Scientist: The target is an anti-sigma factor antagonist from Pseudonocardia: MIPLPGSPPPSRGDGVEHPDDSADLGVTFSSPRRGLTVLTVRGEVDTLTAPRLGVALDELLDRPANGDGDDRDVAVDLEGVTFLASSGLGVLIHTARRAARDDRRLYVVATNRAVLRPLEVTGSAQLFTVLADQTGIPGP

The starting binder is a nanobody, numbered sequentially along its chain: QVQLVESGGGLVRTGGSLRLSCAASGSISYDSLMKWYRQAPGLQREWIATISGGYGTLYASSVEGRFTGSRENEETVYLYLNNLEPEDTAVYYCEVADRTRRVRYWGQGTQVTVSS

Folding the sequences together gives this model.
Amino acid sequence: MIPLPGSPPPSRGDGVEHPDDSADLGVTFSSPRRGLTVLTVRGEVDTLTAPRLGVALDELLDRPANGDGDDRDVAVDLEGVTFLASSGLGVLIHTARRAARDDRRLYVVATNRAVLRPLEVTGSAQLFTVLADQTGIPGP
Amino acid sequence: QVQLVESGGGLVRTGGSLRLSCAASGSISYDSLMKWYRQAPGLQREWIATISGGYGTLYASSVEGRFTGSRENEETVYLYLNNLEPEDTAVYYCEVADRTRRVRYWGQGTQVTVSS
Repeated sequence: MIPLPGSPPPSRGDGVEHPDDSADLGVTFSSPRRGLTVLTVRGEVDTLTAPRLGVALDELLDRPANGDGDDRDVAVDLEGVTFLASSGLGVLIHTARRAARDDRRLYVVATNRAVLRPLEVTGSAQLFTVLADQTGIPGP
Repeated sequence: QVQLVESGGGLVRTGGSLRLSCAASGSISYDSLMKWYRQAPGLQREWIATISGGYGTLYASSVEGRFTGSRENEETVYLYLNNLEPEDTAVYYCEVADRTRRVRYWGQGTQVTVSS
């Protein structure tokens, strides 16, 4: 067996193994209504923190459906994102393509230029359903 | 068909550490998520970590900073439990979702008991 890369040291109180900048990217899950799960992201998404966003988006898509035969709506709320590097955009594009393969809707809540400009200048905006706030996400 | 086997549980004193492992047999894709849950007596199963094949590990806030997940390869993940407290006493389960078949596989669990 090959030793794992980055094998964690024993922890006494603060044995954090993830990168310092990934610890600065805040991610939280909520379900503001039945049939909708929202990932809220705060902070800067750059090369060091994009992996944390990636795992969070993977988890967002993997959460179980409610069992009534309809796939659960999912959304990522990027209003708290102050910077979105190309590495973060790549993670979002990957997620949008995965959702589309499962015939699922991925909504992106964003109004600030830190998020919208990368989407616009790369021509990526059409891969997402971009909304001004969570109230614009259609009901079941 | 996928079979999951957890191991590494045991009895440990408060402040102690354990390493849990989850080994999958059968065909799983690299981009499948392997996750850790736990269930204390009388409580619902609680998500504690998601290990992505490509991005790393996401933790529940209750364990972040104390638990570390890692993936050795497509079939095996670890969960390092550090600074354990009696409240961490539970059966620990791993899970993988087969997205092609839209089915989830669970292991039988491994008991972790933290004594004061």

Colleague: All structures and binding effects here are computed rather than measured, so they may be mistaken.

Scientist: The first mutant has tyrosine in place of Arg102 and serine in place of Arg104, in the binder's CDR3. Arg102 forms a salt bridge with target Asp71. Arg104 pairs with target Asp62, hydrogen-bonds to its backbone and rests against Pro64. Is this favourable or unfavourable for binding?

Colleague: Strongly unfavourable, by prediction. No reliable pose emerges. This acidic patch probably suits positive side chains, though the two losses can't be separated here.

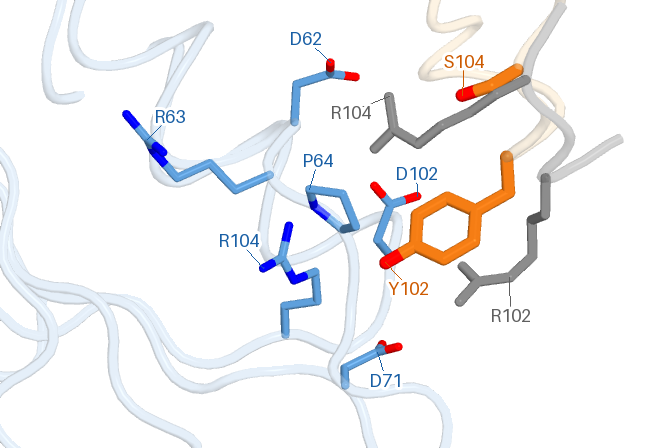
Tyr102 and Ser104 overlaid on the baseline pose near target Asp62, Pro64 and Asp71, with old side chains gray, new ones orange and target residues blue. The close-ups each come from a single predicted structure, whose polar contacts are dashed; the text goes by what most predictions agree on, which may be fewer bonds.

Scientist: In CDR2, take isoleucine in place of Thr50 and proline in place of Leu58. Thr50 hydrogen-bonds to target Glu59, while Leu58 nestles against target Phe29, Arg52, Val55 and Ala56. Would you expect the hold to loosen?

Colleague: Yes, the predicted hold loosens greatly, and the binder can't be placed with confidence. Isoleucine lacks the hydrogen-bonding hydroxyl, and proline may distort the backbone at a hydrophobic contact.

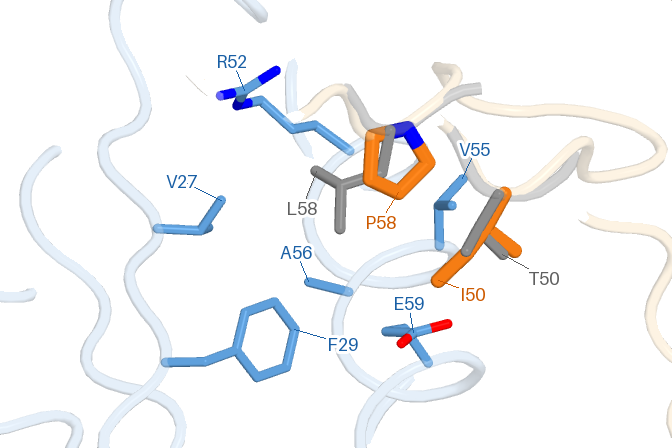
Ile50 and Pro58 on the baseline pose, with target Phe29, Val55 and Glu59.

Scientist: Is histidine in place of Tyr55, with tyrosine in place of Thr57, a gain or a loss? In CDR2, Tyr55 lies against target Pro51, Gly54, Val55, Asp58 and Val91, while Thr57 only grazes that Val55.

Colleague: A predicted loss. His55 makes no lasting contact, and Tyr57 stays marginal. The pose shifts, bringing binder Thr50 against target Val55 and moving binder Arg102 from target Asp71 to Asp102. The smaller, more polar histidine may cover this largely nonpolar patch poorly.

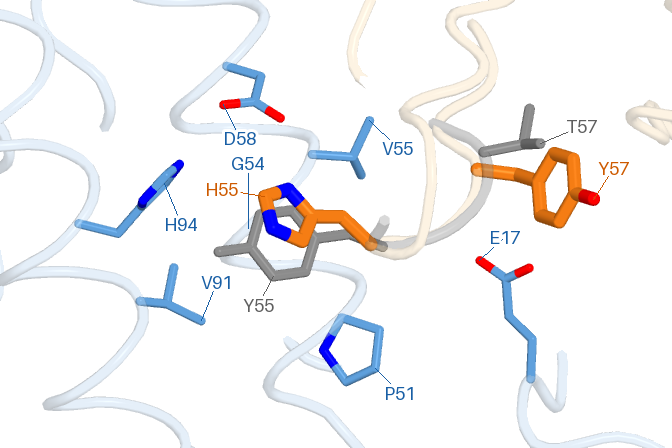
His55 and Tyr57, with target Pro51, Val55, Asp58 and Val91.

Scientist: Gly56 in CDR2 just brushes target Val55. State whether phenylalanine in its place is favourable or unfavourable.

Colleague: Very unfavourable in the predictions, with no dependable pose. So faint a contact explains little, but the loop may need glycine's flexibility or lack room for a ring.

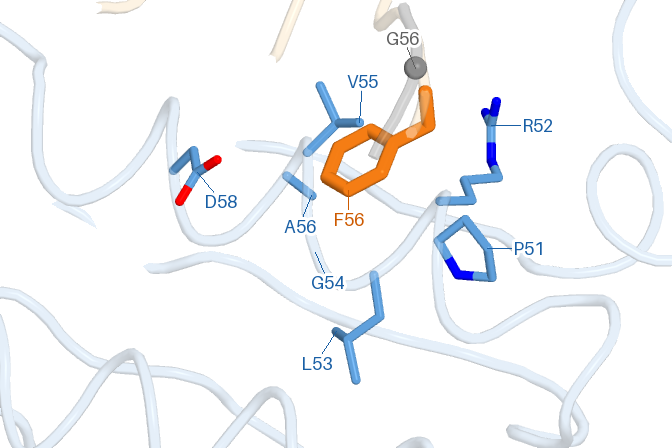
Phe56 on the baseline pose, beside target Pro51, Arg52 and Val55.

Scientist: Would leucine in place of Arg102 alone, the CDR3 partner of target Asp71, loosen the hold?

Colleague: Yes, it is expected to loosen sharply, and no convincing pose remains. This isolates Arg102 as important. Neither leucine nor the earlier tyrosine carries a positive charge, which is plausibly what the position needs.

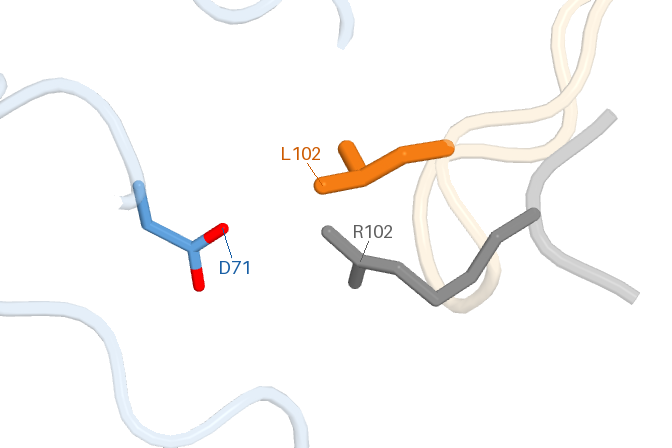
Leu102 on the baseline pose, with target Asp71.

Scientist: Consider arginine in place of both Met34 in CDR1 and Gly54 in CDR2. Neither original residue touches the target consistently. A gain or a loss, in your view?

Colleague: A predicted gain, and this mutant becomes the baseline. In a shifted pose, Arg54 lies against target His94 and hydrogen-bonds to it, while Arg34 finds no steady partner. The longer reach at binder position 54 may explain the gain, but neither mutation is tested alone.

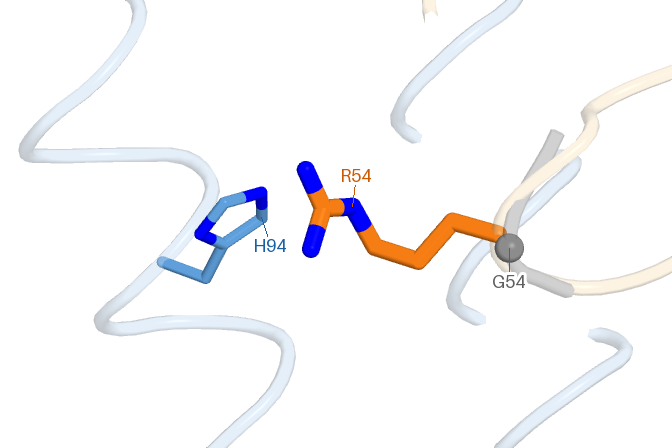
Arginine in place of Gly54, with target His94.

Scientist: Now take phenylalanine in place of Tyr30 and threonine in place of Ser52. Tyr30 in CDR1 has no stable contact, while Ser52 in CDR2 touches target Val55 and hydrogen-bonds to Asp58. Favourable or unfavourable?

Colleague: Markedly unfavourable, as modelled, leaving the pose uncertain. Threonine keeps the hydroxyl, but its extra methyl might crowd the target helix. Phe30 could also contribute.

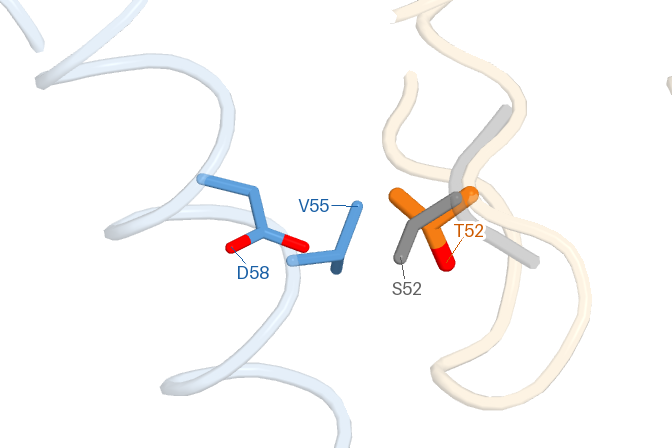
Thr52 on the baseline pose, with target Val55 and Asp58.

Scientist: Binder Lys35, in CDR1, forms salt bridges with target Glu59 and Asp62, and binder Tyr55 covers the patch around target Pro51. Would asparagine in place of Lys35 and methionine in place of Tyr55 loosen the hold?

Colleague: Yes, the computed hold is far weaker, with no trustworthy pose. Asparagine can't make those salt bridges, and methionine lacks the flat ring. Either loss might be enough.

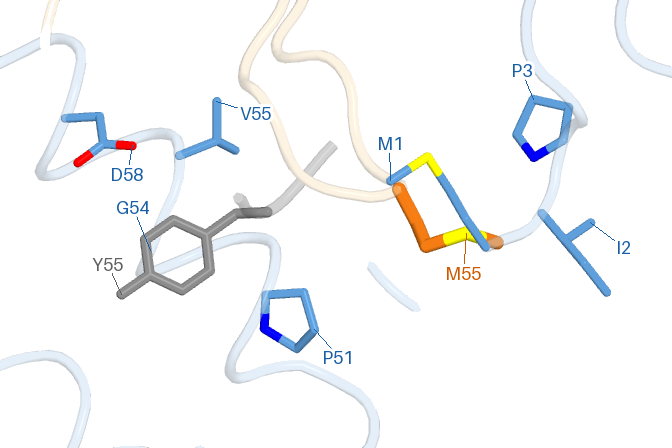
Met55 on the baseline pose, with target Pro51, Gly54, Val55 and Asp58.

Scientist: What about asparagine in place of Thr57 and threonine in place of CDR3's Ala97? The originals only skim target Val55 and Asp62, respectively. Gain or loss?

Colleague: A loss, the predictions suggest. The binder adopts a different pose in which neither new residue keeps a contact. Such light contacts don't explain the result.

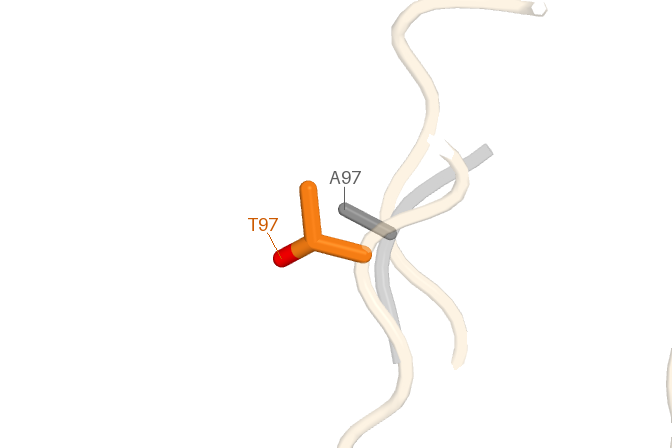
Threonine in place of Ala97, with the baseline binder laid onto the new pose.

Scientist: Ser32 in CDR1 makes no persistent contact. Is alanine in its place favourable or unfavourable?

Colleague: Favourable, by prediction, so Ala32 joins the baseline. It has no steady contact either, but the pose shifts and binder Arg99 trades its salt bridge with target Asp102 for one with Asp58. The benefit is probably indirect, through how the loops sit.

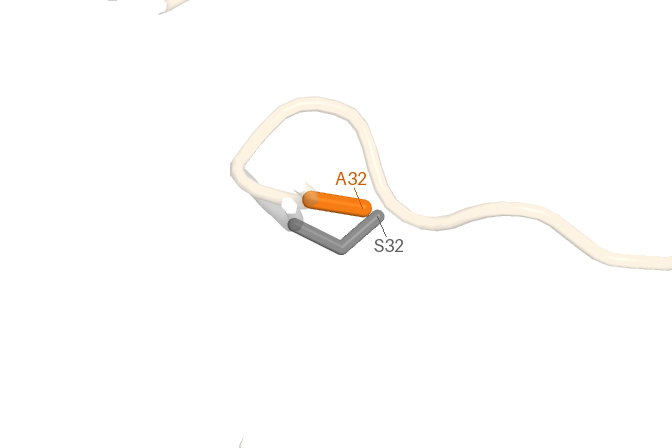
Alanine in place of the binder's Ser32.

Scientist: Would tryptophan in place of both Leu58 and Arg102 loosen the binder's hold? Leu58 sits against the patch around target Phe29, while Arg102 now scarcely reaches target Asp71.

Colleague: Yes, it is predicted to loosen severely, without a credible pose. Tryptophan may be too bulky for the leucine's site, though losing the arginine could account for this by itself.

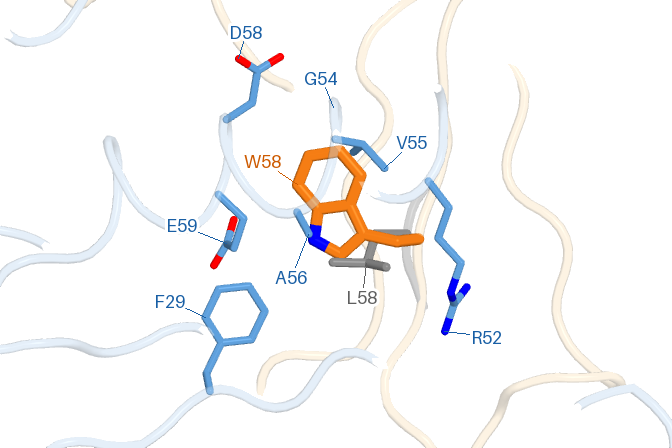
Trp58 on the baseline pose, with target Phe29, Arg52, Val55 and Ala56.

Scientist: Is glycine in place of the binder's Ala97, which lightly touches target Asp62, a gain or a loss?

Colleague: A computed loss. Gly97 holds no contact, and the pose shifts. Binder Leu58 leaves target Phe29, and binder Arg99 swings from target Asp58 back to Asp102. Binder Arg99 and Arg102 also approach like charges, the target's Arg104 and Arg72. Since the threonine mutant also fares worse, alanine may be the size that best supports CDR3.

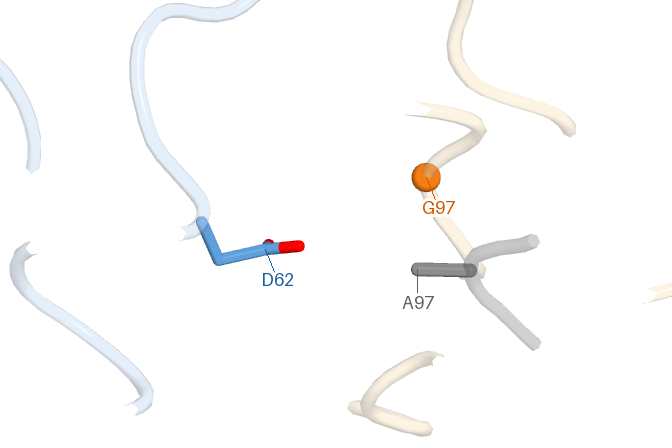
Glycine in place of Ala97, with target Asp62.

Scientist: In CDR2, take arginine in place of Tyr55 and threonine in place of Gly56. The tyrosine covers the patch containing target Pro51 and Val91, and the glycine grazes target Val55. Favourable or unfavourable?

Colleague: Highly unfavourable in the modelling. The pose shifts and Arg55 has no stable partner. Binder Thr56 and Arg99 gain packing against target Val55 and Asp58, but binder Ser52 loses its hydrogen bond to Asp58, and binder Arg54 its packing against His94. Removing the ring may unseat CDR2, as may replacing the glycine.

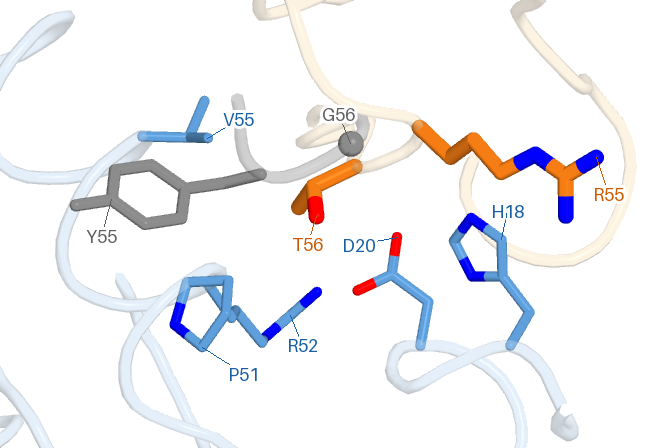
Arg55 and Thr56 with target Pro51, Arg52 and Val55, the baseline binder laid onto the new pose.

Scientist: Would tryptophan in place of Tyr30 and isoleucine in place of Thr57 loosen the binder's hold? Tyr30 has no regular contact, and Thr57 just brushes target Val55.

Colleague: No, the predicted hold tightens, and both mutations enter the baseline. Trp30 still lacks a steady contact, Ile57 remains marginal, and the shifted pose costs binder Arg104 its hydrogen bond to the backbone of target Asp62. The contacts don't account for the gain.

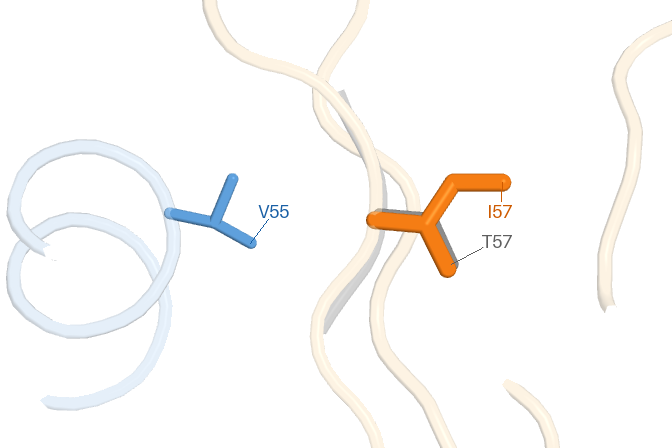
Isoleucine in place of Thr57, with target Val55.

Scientist: Then is threonine back in place of Ile57, which only skims target Val55, a gain or a loss?

Colleague: A predicted loss, so isoleucine itself helps in this baseline. Thr57 touches just as lightly, but the pose shifts. Binder Trp47 and Thr50 lose packing against target Glu59 and Val55, although binder Lys35 gains some against Glu59. Binder Arg99 leaves target Asp58 for Asp102 and the backbone of Leu61. Isoleucine may act by positioning its neighbours.

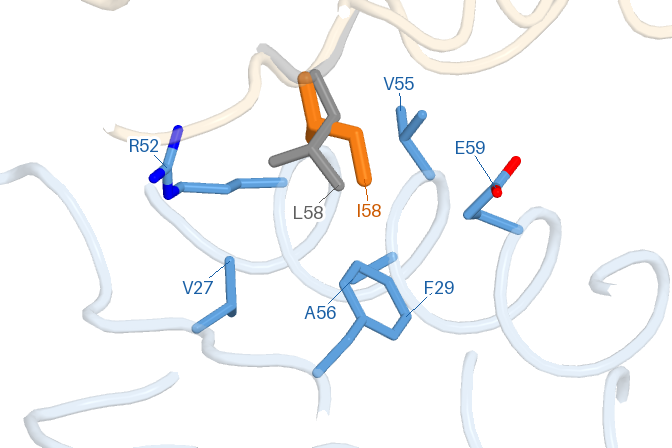
Binder Ile58, from a separate mutation of Leu58, on the baseline pose with target Val27, Phe29 and Val55.

Scientist: Take tyrosine in place of Lys35 and isoleucine in place of Leu58, a mutant that comes just before that reversion, on the same baseline. Lys35 pairs with target Glu59 and Asp62, and Leu58 contacts target Val27, Phe29, Arg52, Val55 and Ala56. Favourable or unfavourable?

Colleague: Strongly unfavourable, as computed, with no reliable pose. Tyrosine removes the charge between two acids, and isoleucine's branching may fit the hydrophobic patch poorly. Their shares can't be separated.

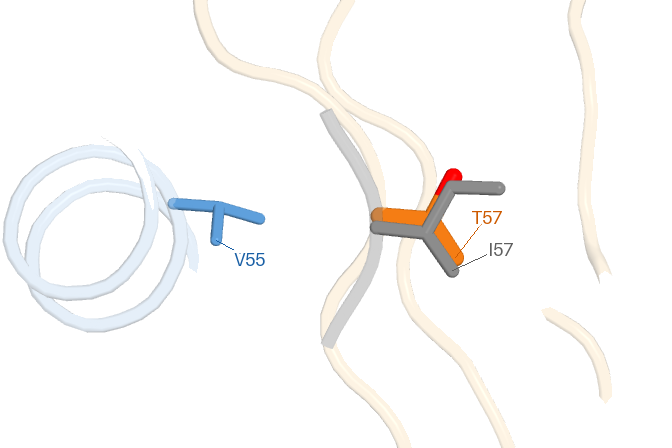
The reversion to threonine in place of Ile57, with target Val55.

Scientist: Would phenylalanine in place of Tyr55 and lysine in place of Arg104 loosen the binder's hold? Tyr55 still covers the patch around target Pro51, and Arg104 pairs with target Asp62.

Colleague: Yes, the modelled hold loosens greatly. In a shifted pose, Phe55 meets a different surface, the target's Ala100, Asp103, Arg104, Arg105 and Leu127, while binder Lys104 has no lasting contact. Tyrosine's hydroxyl, arginine's broad charged group, or both may help set the binder's position.

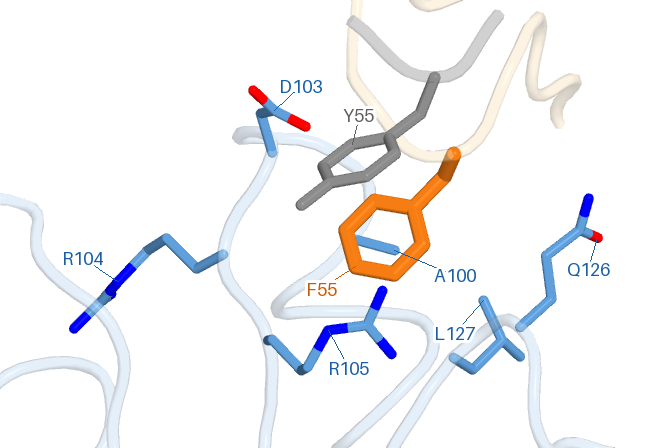
Phe55 with target Ala100, Arg104, Arg105 and Leu127, the baseline binder laid onto the new pose.

Scientist: Which design comes out best overall?

Colleague: The one carrying Trp30, Ala32, Arg34, Arg54 and Ile57. It is predicted to bind far better than the start, with a confidently modelled interface: QVQLVESGGGLVRTGGSLRLSCAASGSISWDALRKWYRQAPGLQREWIATISGRYGILYASSVEGRFTGSRENEETVYLYLNNLEPEDTAVYYCEVADRTRRVRYWGQGTQVTVSS

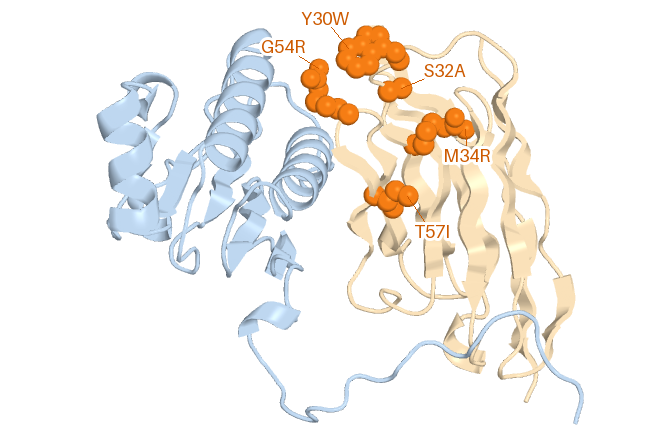
The final complex, with the target pale blue, the binder pale orange and side chains that differ from the start as orange spheres.

Scientist: What does this target want from a binder?

Colleague: The predictions favour close CDR2 packing along the target's helical stretch from Pro51 to Asp62. That means tyrosine at binder position 55, leucine at 58 reaching target Val27 and Phe29, and small hydroxyl side chains at 50 and 52 for target Glu59 and Asp58.

They also favour positive charges facing the target's acids: binder Lys35 with Glu59 and Asp62, Arg104 with Asp62, Arg99 with Asp58, and Arg102 with Asp102. Around these, binder Arg54 meets target His94, and binder Asp31 and Glu64 pair with target Arg98 and Arg52.

Single mutations support keeping the binder's Arg102, along with Ala32, Gly56, Ile57 and Ala97, four residues with little or no direct contact. The other preferences rest on paired mutations or contacts alone. The predictions argue against removing those positive charges, crowding CDR2, or assuming that a similar side chain is a safe substitute.